How does a protein grip a surface that mixes acidic loops with exposed aromatic and aliphatic side chains? The charged groups need partners to replace the water they give up, while the oily ones need a matching shape. That is the problem posed by our target, the immunity protein Imm1 of a predicted polymorphic toxin system from Kutzneria, and our binder is a nanobody. Every structure and binding outcome here comes from computer prediction, not measurement.

The target sequence: MILNAVVDGQWRHARTPAEVSALLDQLVFGADPRRPSDLLLTEAPFDDFSDEQPAQVCRVAANPDAGFGALLWYLNDADSGFSVSYNPNPPLDDPWLASDPDTARYHDRFTAIPLDQTRAALQEFVAGGGTRPSNIQWVAGDFYGRITQVLAPTSSVHAA

The starting nanobody: QVQLVESGGGLVQAGGSLRLSCAASGFTSRIYFMYWYRQAPGKEREWVAAILWSNGDTEYADSVKGRFTISRDNAKNTVYLQMNSLKPEDTAVYYCYVRIFTGYWGQGTQVTVSA

Predicted structure:
């Protein structure tokens, strides 16, 4: 299995554990929050014209200065069923994580998880052969980083 | 090799309508975006509309929301931009752009809206 990523519009490929670790560190700790990266696993190096098709895709957006990232995970052949990272206690200041590199669209604030959790989830994605990481929370979402799952409302806020 | 063929541009009076088409070929991915961008003289290229091919989810720039509609024909691998209530400030070269995992540009089609 080879880790393939699109970084700033260019394909990168990682084969050895050291190459994988370096690439994942770059995608999280060296990230530009306006330029999310796609990750996928294949037997041979992948590009847009490859015959081999990955089963799953993970997209990461990260803001190292704010200390948060967001993840999108989906089956490559599905019309729906997108999963987004979920944090019930998101940062008060929205980290403005782009959900798409080519539109002015951003992840829902409640998708923002700490960078160390973002990094650990990507490691599990790779180690699990593309399965959805279990070391973070997920909710149903869309390709633009919006949450589409109906979430239970919090009733803990009381009038003064 | 990705090929994008835009058509449907032209000259139209303010308040009029045009329909742009972009036929795409040369790739096998099922999940991709098709976009319209535009560039007016002396301005930077700006995003106008997007559609996710697989499920038809659409997004629009605020400046065109309610006036422009992006749509697709999966059988023809073609995306459309229906432009209604055109204004002189919509005058631009309109570009088709496809993003599979990386992006590919068309050559553009001129839209001119006269007062």
């Amino acid at each position: 299995m080879i880790l393939n990523a699109v970084v700033d519009g260019q394909w990168r490929h990682a084969r050895t554990p050291a190459e994988v670790s370096a690439l994942l560190d770059q995608l999280v700790f060296g990230a530009d929050p306006r330029r999310p990266s796609d990750l996928l696993l294949t037997e041979a190096p992948f590009d847009d014209f490859s015959d081999e098709q990955p089963a799953q895709v993970c997209r990461v957006a990260a803001n190292p200065d704010a200390g948060f990232g967001a993840l999108l995970w989906y089956l490559n052949d599905a019309d729906s069923g997108f999963s987004v990272s979920y944090n019930p206690n998101p940062p008060l200041d929205d980290p403005w994580l782009a959900s798409d590199p080519d539109t002015a669209r951003y992840h829902d604030r409640f998708t923002a998880i700490p960078l160390d959790q973002t990094r650990a989830a990507l490691q599990e994605f790779v180690a699990g052969g593309g399965t959805r990481p279990s070391n973070i929370q997920w909710v149903a979402g869309d390709f633009y980083g919006r949450i589409t799952q109906v979430l239970a409302p919090t009733s803990s806020v009381h009038a003064a | 090799q990705v090929q994008l063929v835009e058509s449907g541009g032209g000259l139209v009076q303010a308040g009029g309508s045009l329909r742009l088409s972009c036929a795409a070929s040369g790739f096998t991915s099922r999940i991709y975006f098709m976009y319209w961008y535009r560039q007016a003289p002396g301005k930077e290229r700006e995003w106008v509309a997007a559609i996710l091919w697989s499920n038809g989810d659409t997004e629009y720039a605020d400046s065109v929301k309610g006036r422009f509609t992006i749509s697709r024909d999966n059988a023809k691998n073609t995306v459309y931009l229906q432009m209604n209530s055109l204004k002189p400030e919509d005058t631009a070269v309109y570009y088709c752009y496809v993003r599979i995992f990386t992006g590919y540009w068309g050559q553009g089609t001129q839209v001119t809206v006269s007062a």

We number residues sequentially along each chain, without an antibody numbering scheme. Each step makes one substitution in the current lead, the best design so far, and is compared with it.

We begin in CDR3 with F to D at position 101, and the predicted loss is large. The phenylalanine rests against the target's W11, D38, L40, F46 and V57, and its backbone hydrogen-bonds to the target's D48. The variant cannot be placed reliably, so its contacts are unknown. A carboxylate probably suits neither this largely oily pocket nor the acids beside it.

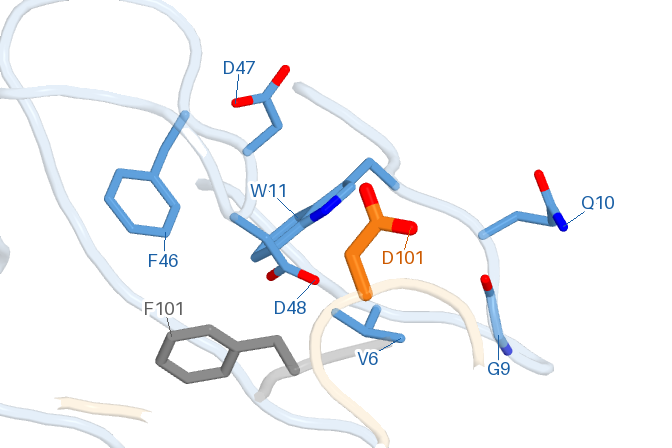
F to D at position 101, laid onto the earlier pose near target W11, F46 and D48, with the old side chain gray, the new one orange and target residues blue. Throughout, dashed lines are the polar contacts of just the one model drawn; the text counts only contacts that most of the models share.

With F to V at position 101, the modelled interaction gets much weaker. Again no trustworthy binding arrangement emerges. Valine is nonpolar, so oiliness alone seems insufficient: the pocket probably needs the reach and flat face of the ring.

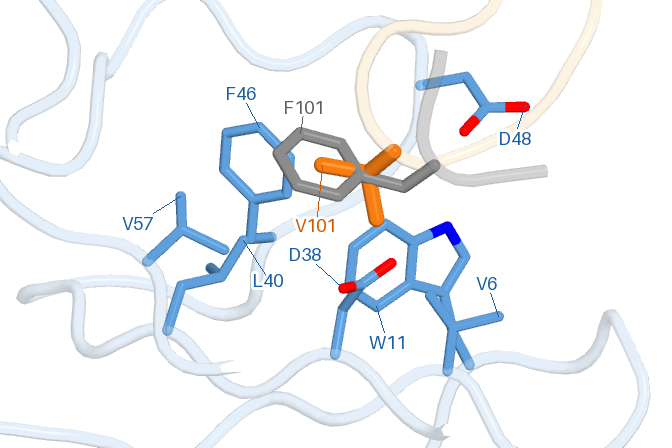
F to V at position 101, with target W11, L40, F46 and V57.

In CDR2, S to A at position 54 has a positive predicted effect. The serine grazes the target's A78 and D79, and the alanine only brushes A78. The binder's N55 lets go of target D79, while its R99 gains contact with target D102. These small changes do not clearly explain the result. The variant becomes the current lead.

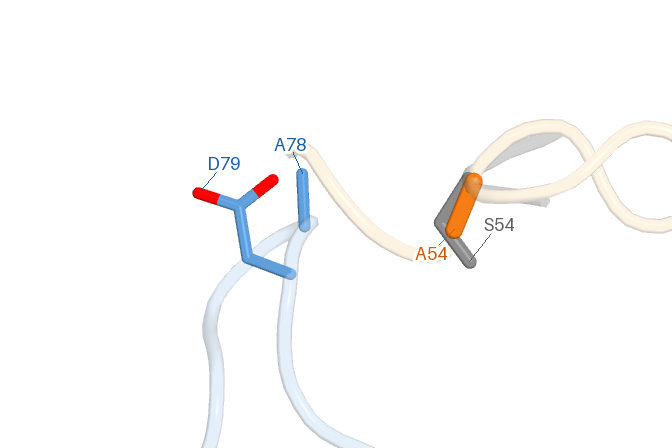
S to A at position 54, with target A78 and D79.

Back in CDR3, Y to D at position 104 gives a large predicted loss. The tyrosine hydrogen-bonds to the target's D48 and lies against both D48 and F49, whereas aspartate keeps no stable contact. We have removed a ring and a hydrogen-bond donor, and probably introduced repulsion from D48.

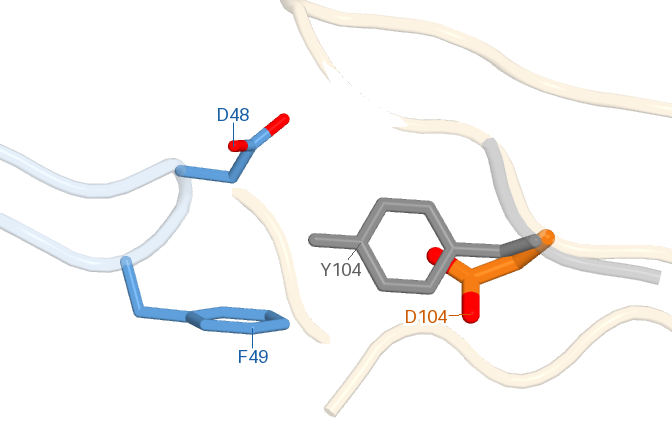
Y to D at position 104, with target D48 and F49.

Next is Y to G at position 35, in CDR1, and the modelled interaction gets stronger. The tyrosine hydrogen-bonds to the target's D100 and touches D102 and T103; glycine does none of this. But the binder's F33 trades target F143 for D102 and T103, and its Y37 gains a hydrogen bond to D102, although its R99 loses some contact there. Removing the bulk may let the neighbors settle around this target loop. We carry G35 forward alongside A54.

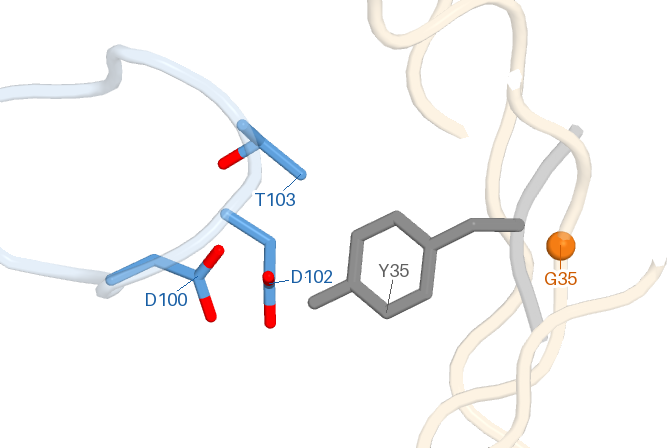
Y to G at position 35, with target D100, D102 and T103.

Also in CDR1, I to P at position 31 leaves the modelled interaction about the same. The isoleucine touches the target's Y74, N76 and D77, and proline gives up all three. New contacts may compensate, including binder L52 with target Y144 and binder N55 with the backbone of target D79. The current lead stays.

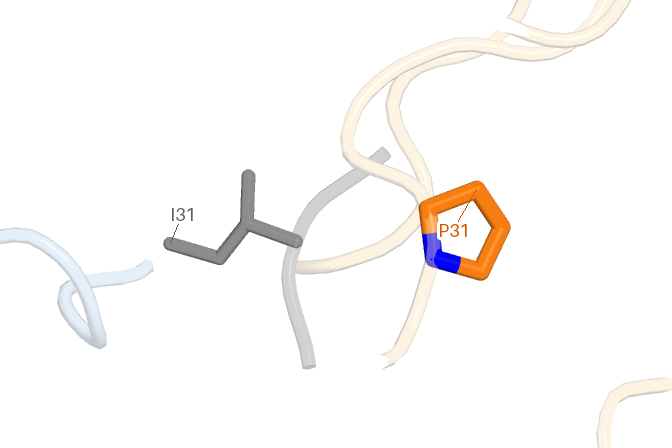
I to P at position 31, with the old binder laid onto the new pose and no target residue close enough to draw.

For R to P at position 99, in CDR3, the predicted effect is strongly negative. The arginine forms salt bridges with the target's D100 and D102 and leans on P101, despite lying near the like-charged R59. Proline instead touches target F143 and makes a backbone hydrogen bond to R59, and the whole binder shifts. Lost charge pairing is a likely cause, though proline also constrains the backbone.

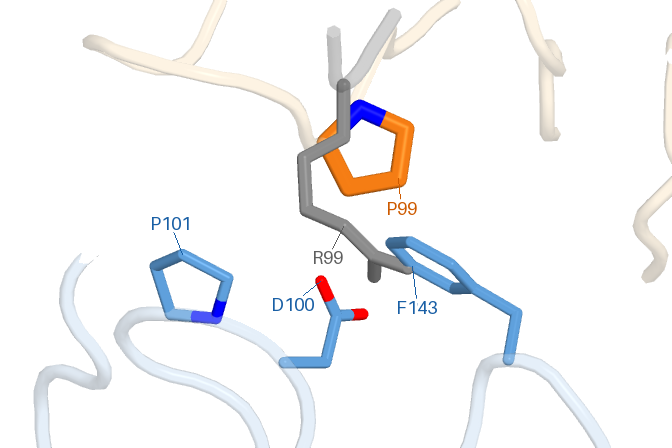
R to P at position 99, with the old binder laid onto the new pose near target D100, P101 and F143.

R to G at position 99 likewise brings a large predicted loss. Glycine holds no lasting contact, the binder moves, and its I31 leaves the target's Y74 and N76. A rigid replacement and a flexible one fare alike, which points to what both lack: a positive charge that reaches the two aspartates.

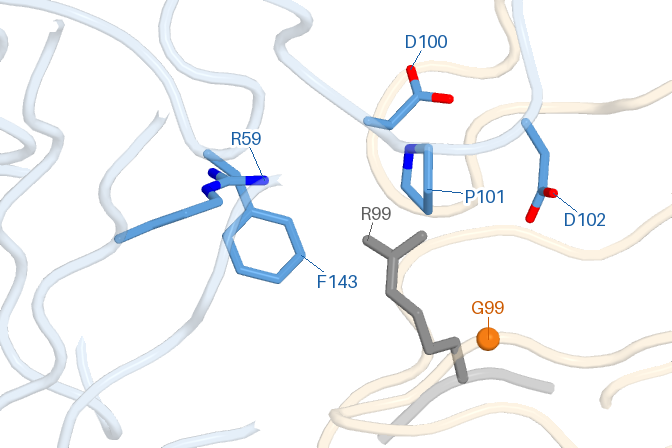
R to G at position 99, with target R59, D100, P101 and D102.

With F to N at position 101, the modelled interaction becomes far weaker. Asparagine keeps the backbone bond to the target's D48 and adds another hydrogen bond to it, but of the pocket residues it touches only W11, and the binder changes position. Acidic, small nonpolar and neutral polar replacements all lose ground here, suggesting that filling the pocket is what counts.

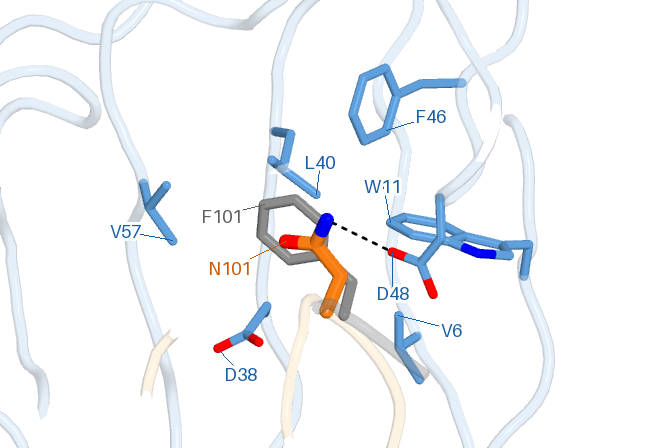
F to N at position 101, with target W11, D38, L40, F46, D48 and V57.

A to L at position 54 yields a predicted gain. Alanine reaches only the target's A78, while leucine spreads across Y74, N76, D77 and A78. The binder's N55 also meets A78, although its F33 and Y37 each give up an interaction with target D102. The larger nonpolar side chain plausibly covers surface that serine and alanine leave open. The current lead now carries G35 and L54.

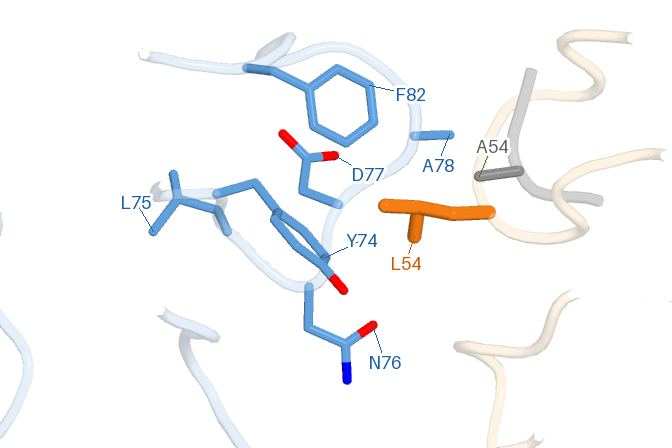
A to L at position 54, with target Y74, N76, D77 and A78.

Nearby in CDR2, L to N at position 52 has a strongly negative predicted effect. Leucine sits against the target's F82 and F143, and asparagine retains only F143. CDR1 contacts also rearrange, with the binder's I31 leaving target Y74 and N76. An amide is about the size of leucine's side chain but is probably a poor partner for two phenyl rings.

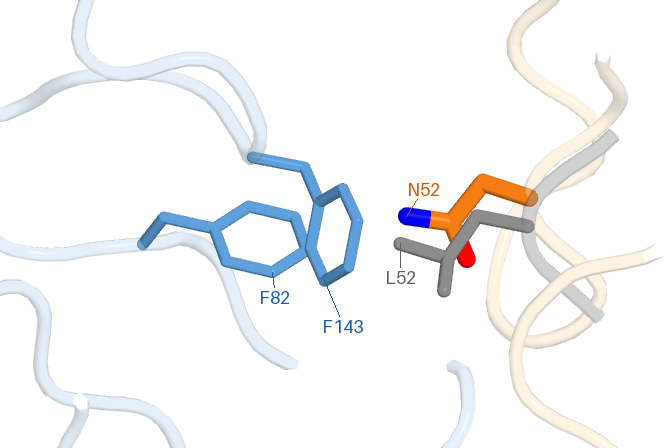
L to N at position 52, with target F82 and F143.

Y to E at position 104 makes the modelled interaction weaker. Glutamate maintains none of the tyrosine's contacts with the target's D48 and F49, though the binder's Q1 now touches F49. The penalty is milder than with aspartate, perhaps because the longer chain can turn its charge away, but neither acid stands in for the ring.

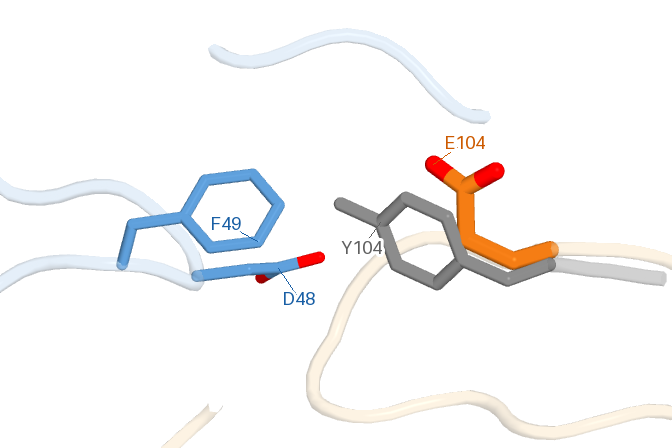
Y to E at position 104, with target D48 and F49.

For T to L at position 102, in CDR3, the predicted effect is neutral. Threonine touches the target's V6 and W11 and hydrogen-bonds to D48 through both backbone and side chain. Leucine loses the side-chain bond, keeps the rest, and adds contact with G9 and D48. Extra burial seems to balance the lost bond, and we keep threonine.

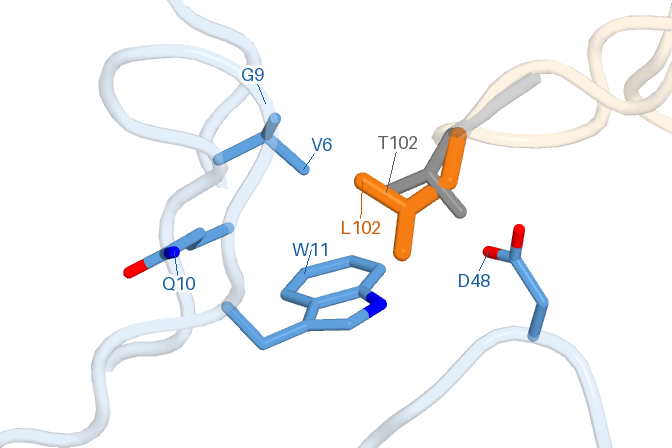
T to L at position 102, with target V6, G9, W11 and D48.

In CDR1, S to L at position 29 produces no clear predicted gain or loss. Serine only skims the target's Q53, while leucine lies against F46, D48 and Q53, and the binder's T28 gains a hydrogen bond to target D51. The added contacts bring no evident benefit, perhaps because covering polar groups has its own cost. Serine stays.

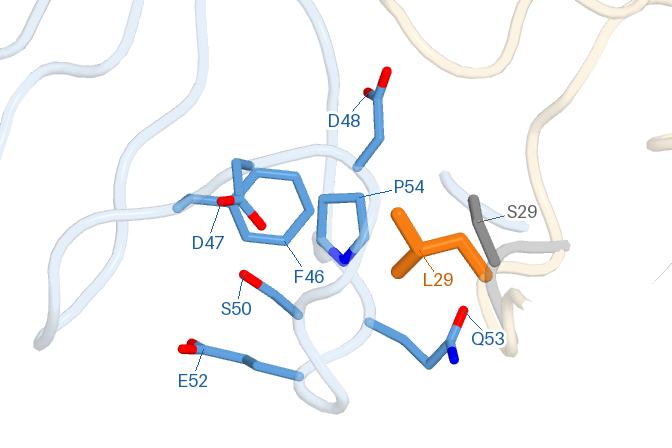
S to L at position 29, with target F46, D48 and Q53.

N to S at position 55, in CDR2, gives a predicted loss. Asparagine rests on the target's A78 and F82, and serine appears too short to hold either. The binder's S29 gains hydrogen bonds to target D48 and Q53, but its I31 and F33 lose contacts, so the cost may extend beyond this position.

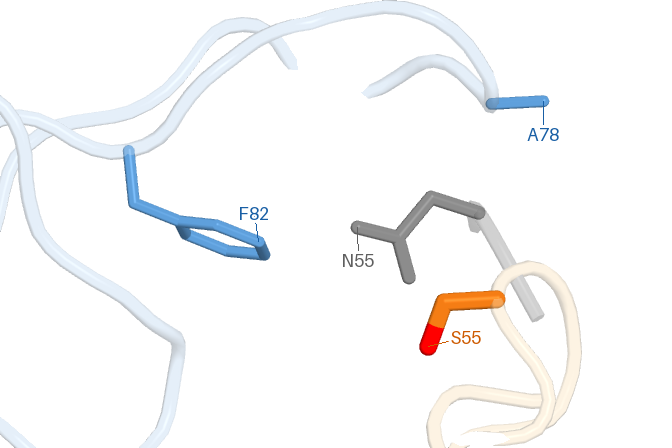
N to S at position 55, with target A78 and F82.

With F to I at position 33, in CDR1, the modelled interaction is essentially unchanged. Phenylalanine touches the target's T103 and Y144, and isoleucine touches F143 instead. One nonpolar contact apparently serves as well as the other, and the current lead keeps its phenylalanine.

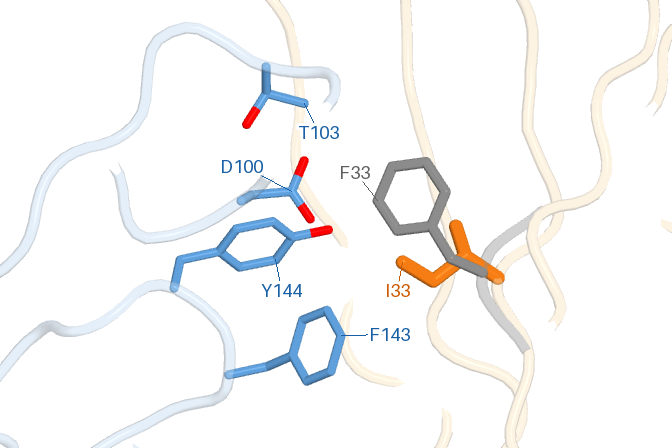
F to I at position 33, with target T103, F143 and Y144.

For L to M at position 52, the predicted effect is negative. Methionine keeps both of the target's phenylalanines, F82 and F143, and even adds Y74, so the contacts do not explain the decline. Taken with the milder-than-asparagine penalty, this suggests the site prefers both a nonpolar side chain and leucine's compact, branched shape.

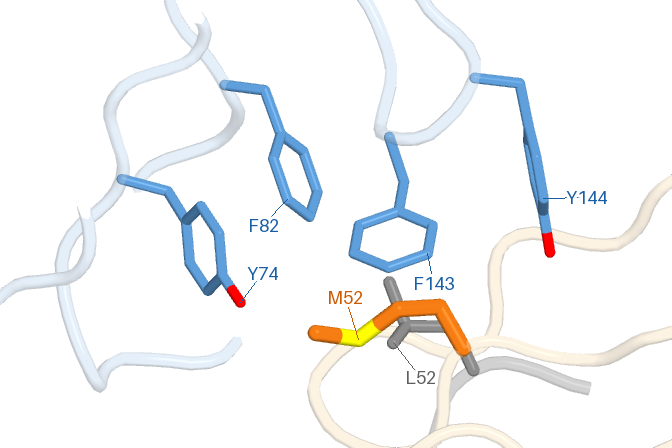
L to M at position 52, with target Y74, F82 and F143.

The best design overall therefore carries Y to G at position 35 and S to L at position 54, the latter reached through alanine. Its predicted gain over the start is large, and its interface is modelled with confidence.

The final nanobody: QVQLVESGGGLVQAGGSLRLSCAASGFTSRIYFMGWYRQAPGKEREWVAAILWLNGDTEYADSVKGRFTISRDNAKNTVYLQMNSLKPEDTAVYYCYVRIFTGYWGQGTQVTVSA

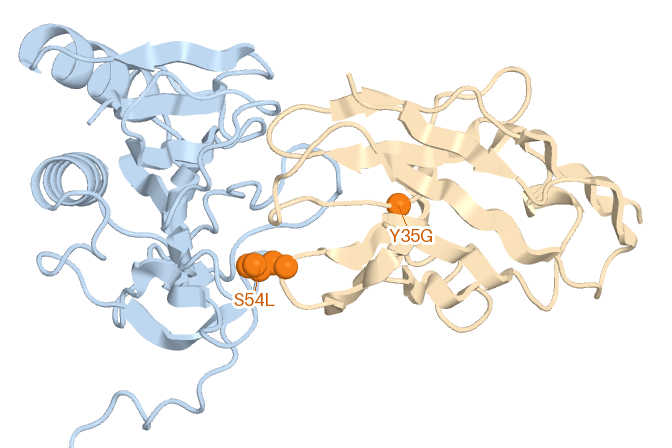
The final complex, with the target pale blue, the binder pale orange and the side chains that differ from the start as orange spheres.

So what does this target want? The predictions favor a CDR3 with a large aromatic at 101 filling the pocket around target W11, L40, F46 and V57, an arginine at 99 pairing with target D100 and D102, and a tyrosine at 104 meeting target D48 and F49. In CDR2 they favor leucine at 52 against target F82 and F143, leucine at 54 over target Y74 and the adjoining loop, and asparagine over serine at 55. At binder position 35, glycine is preferred to tyrosine. The binder's framework, untested here, adds W47 and Y37 against the target's D102 to R105 stretch, while E59 of CDR2 forms salt bridges with target R105 and R146.

Binder positions 29, 31, 33 and 102 each tolerate the one substitution tried. The predictions argue against acids near target D48, a smaller side chain at 101, removing the charge at 99, and a polar or longer, flexible residue at 52. They also caution against judging a substitution by its added contacts alone.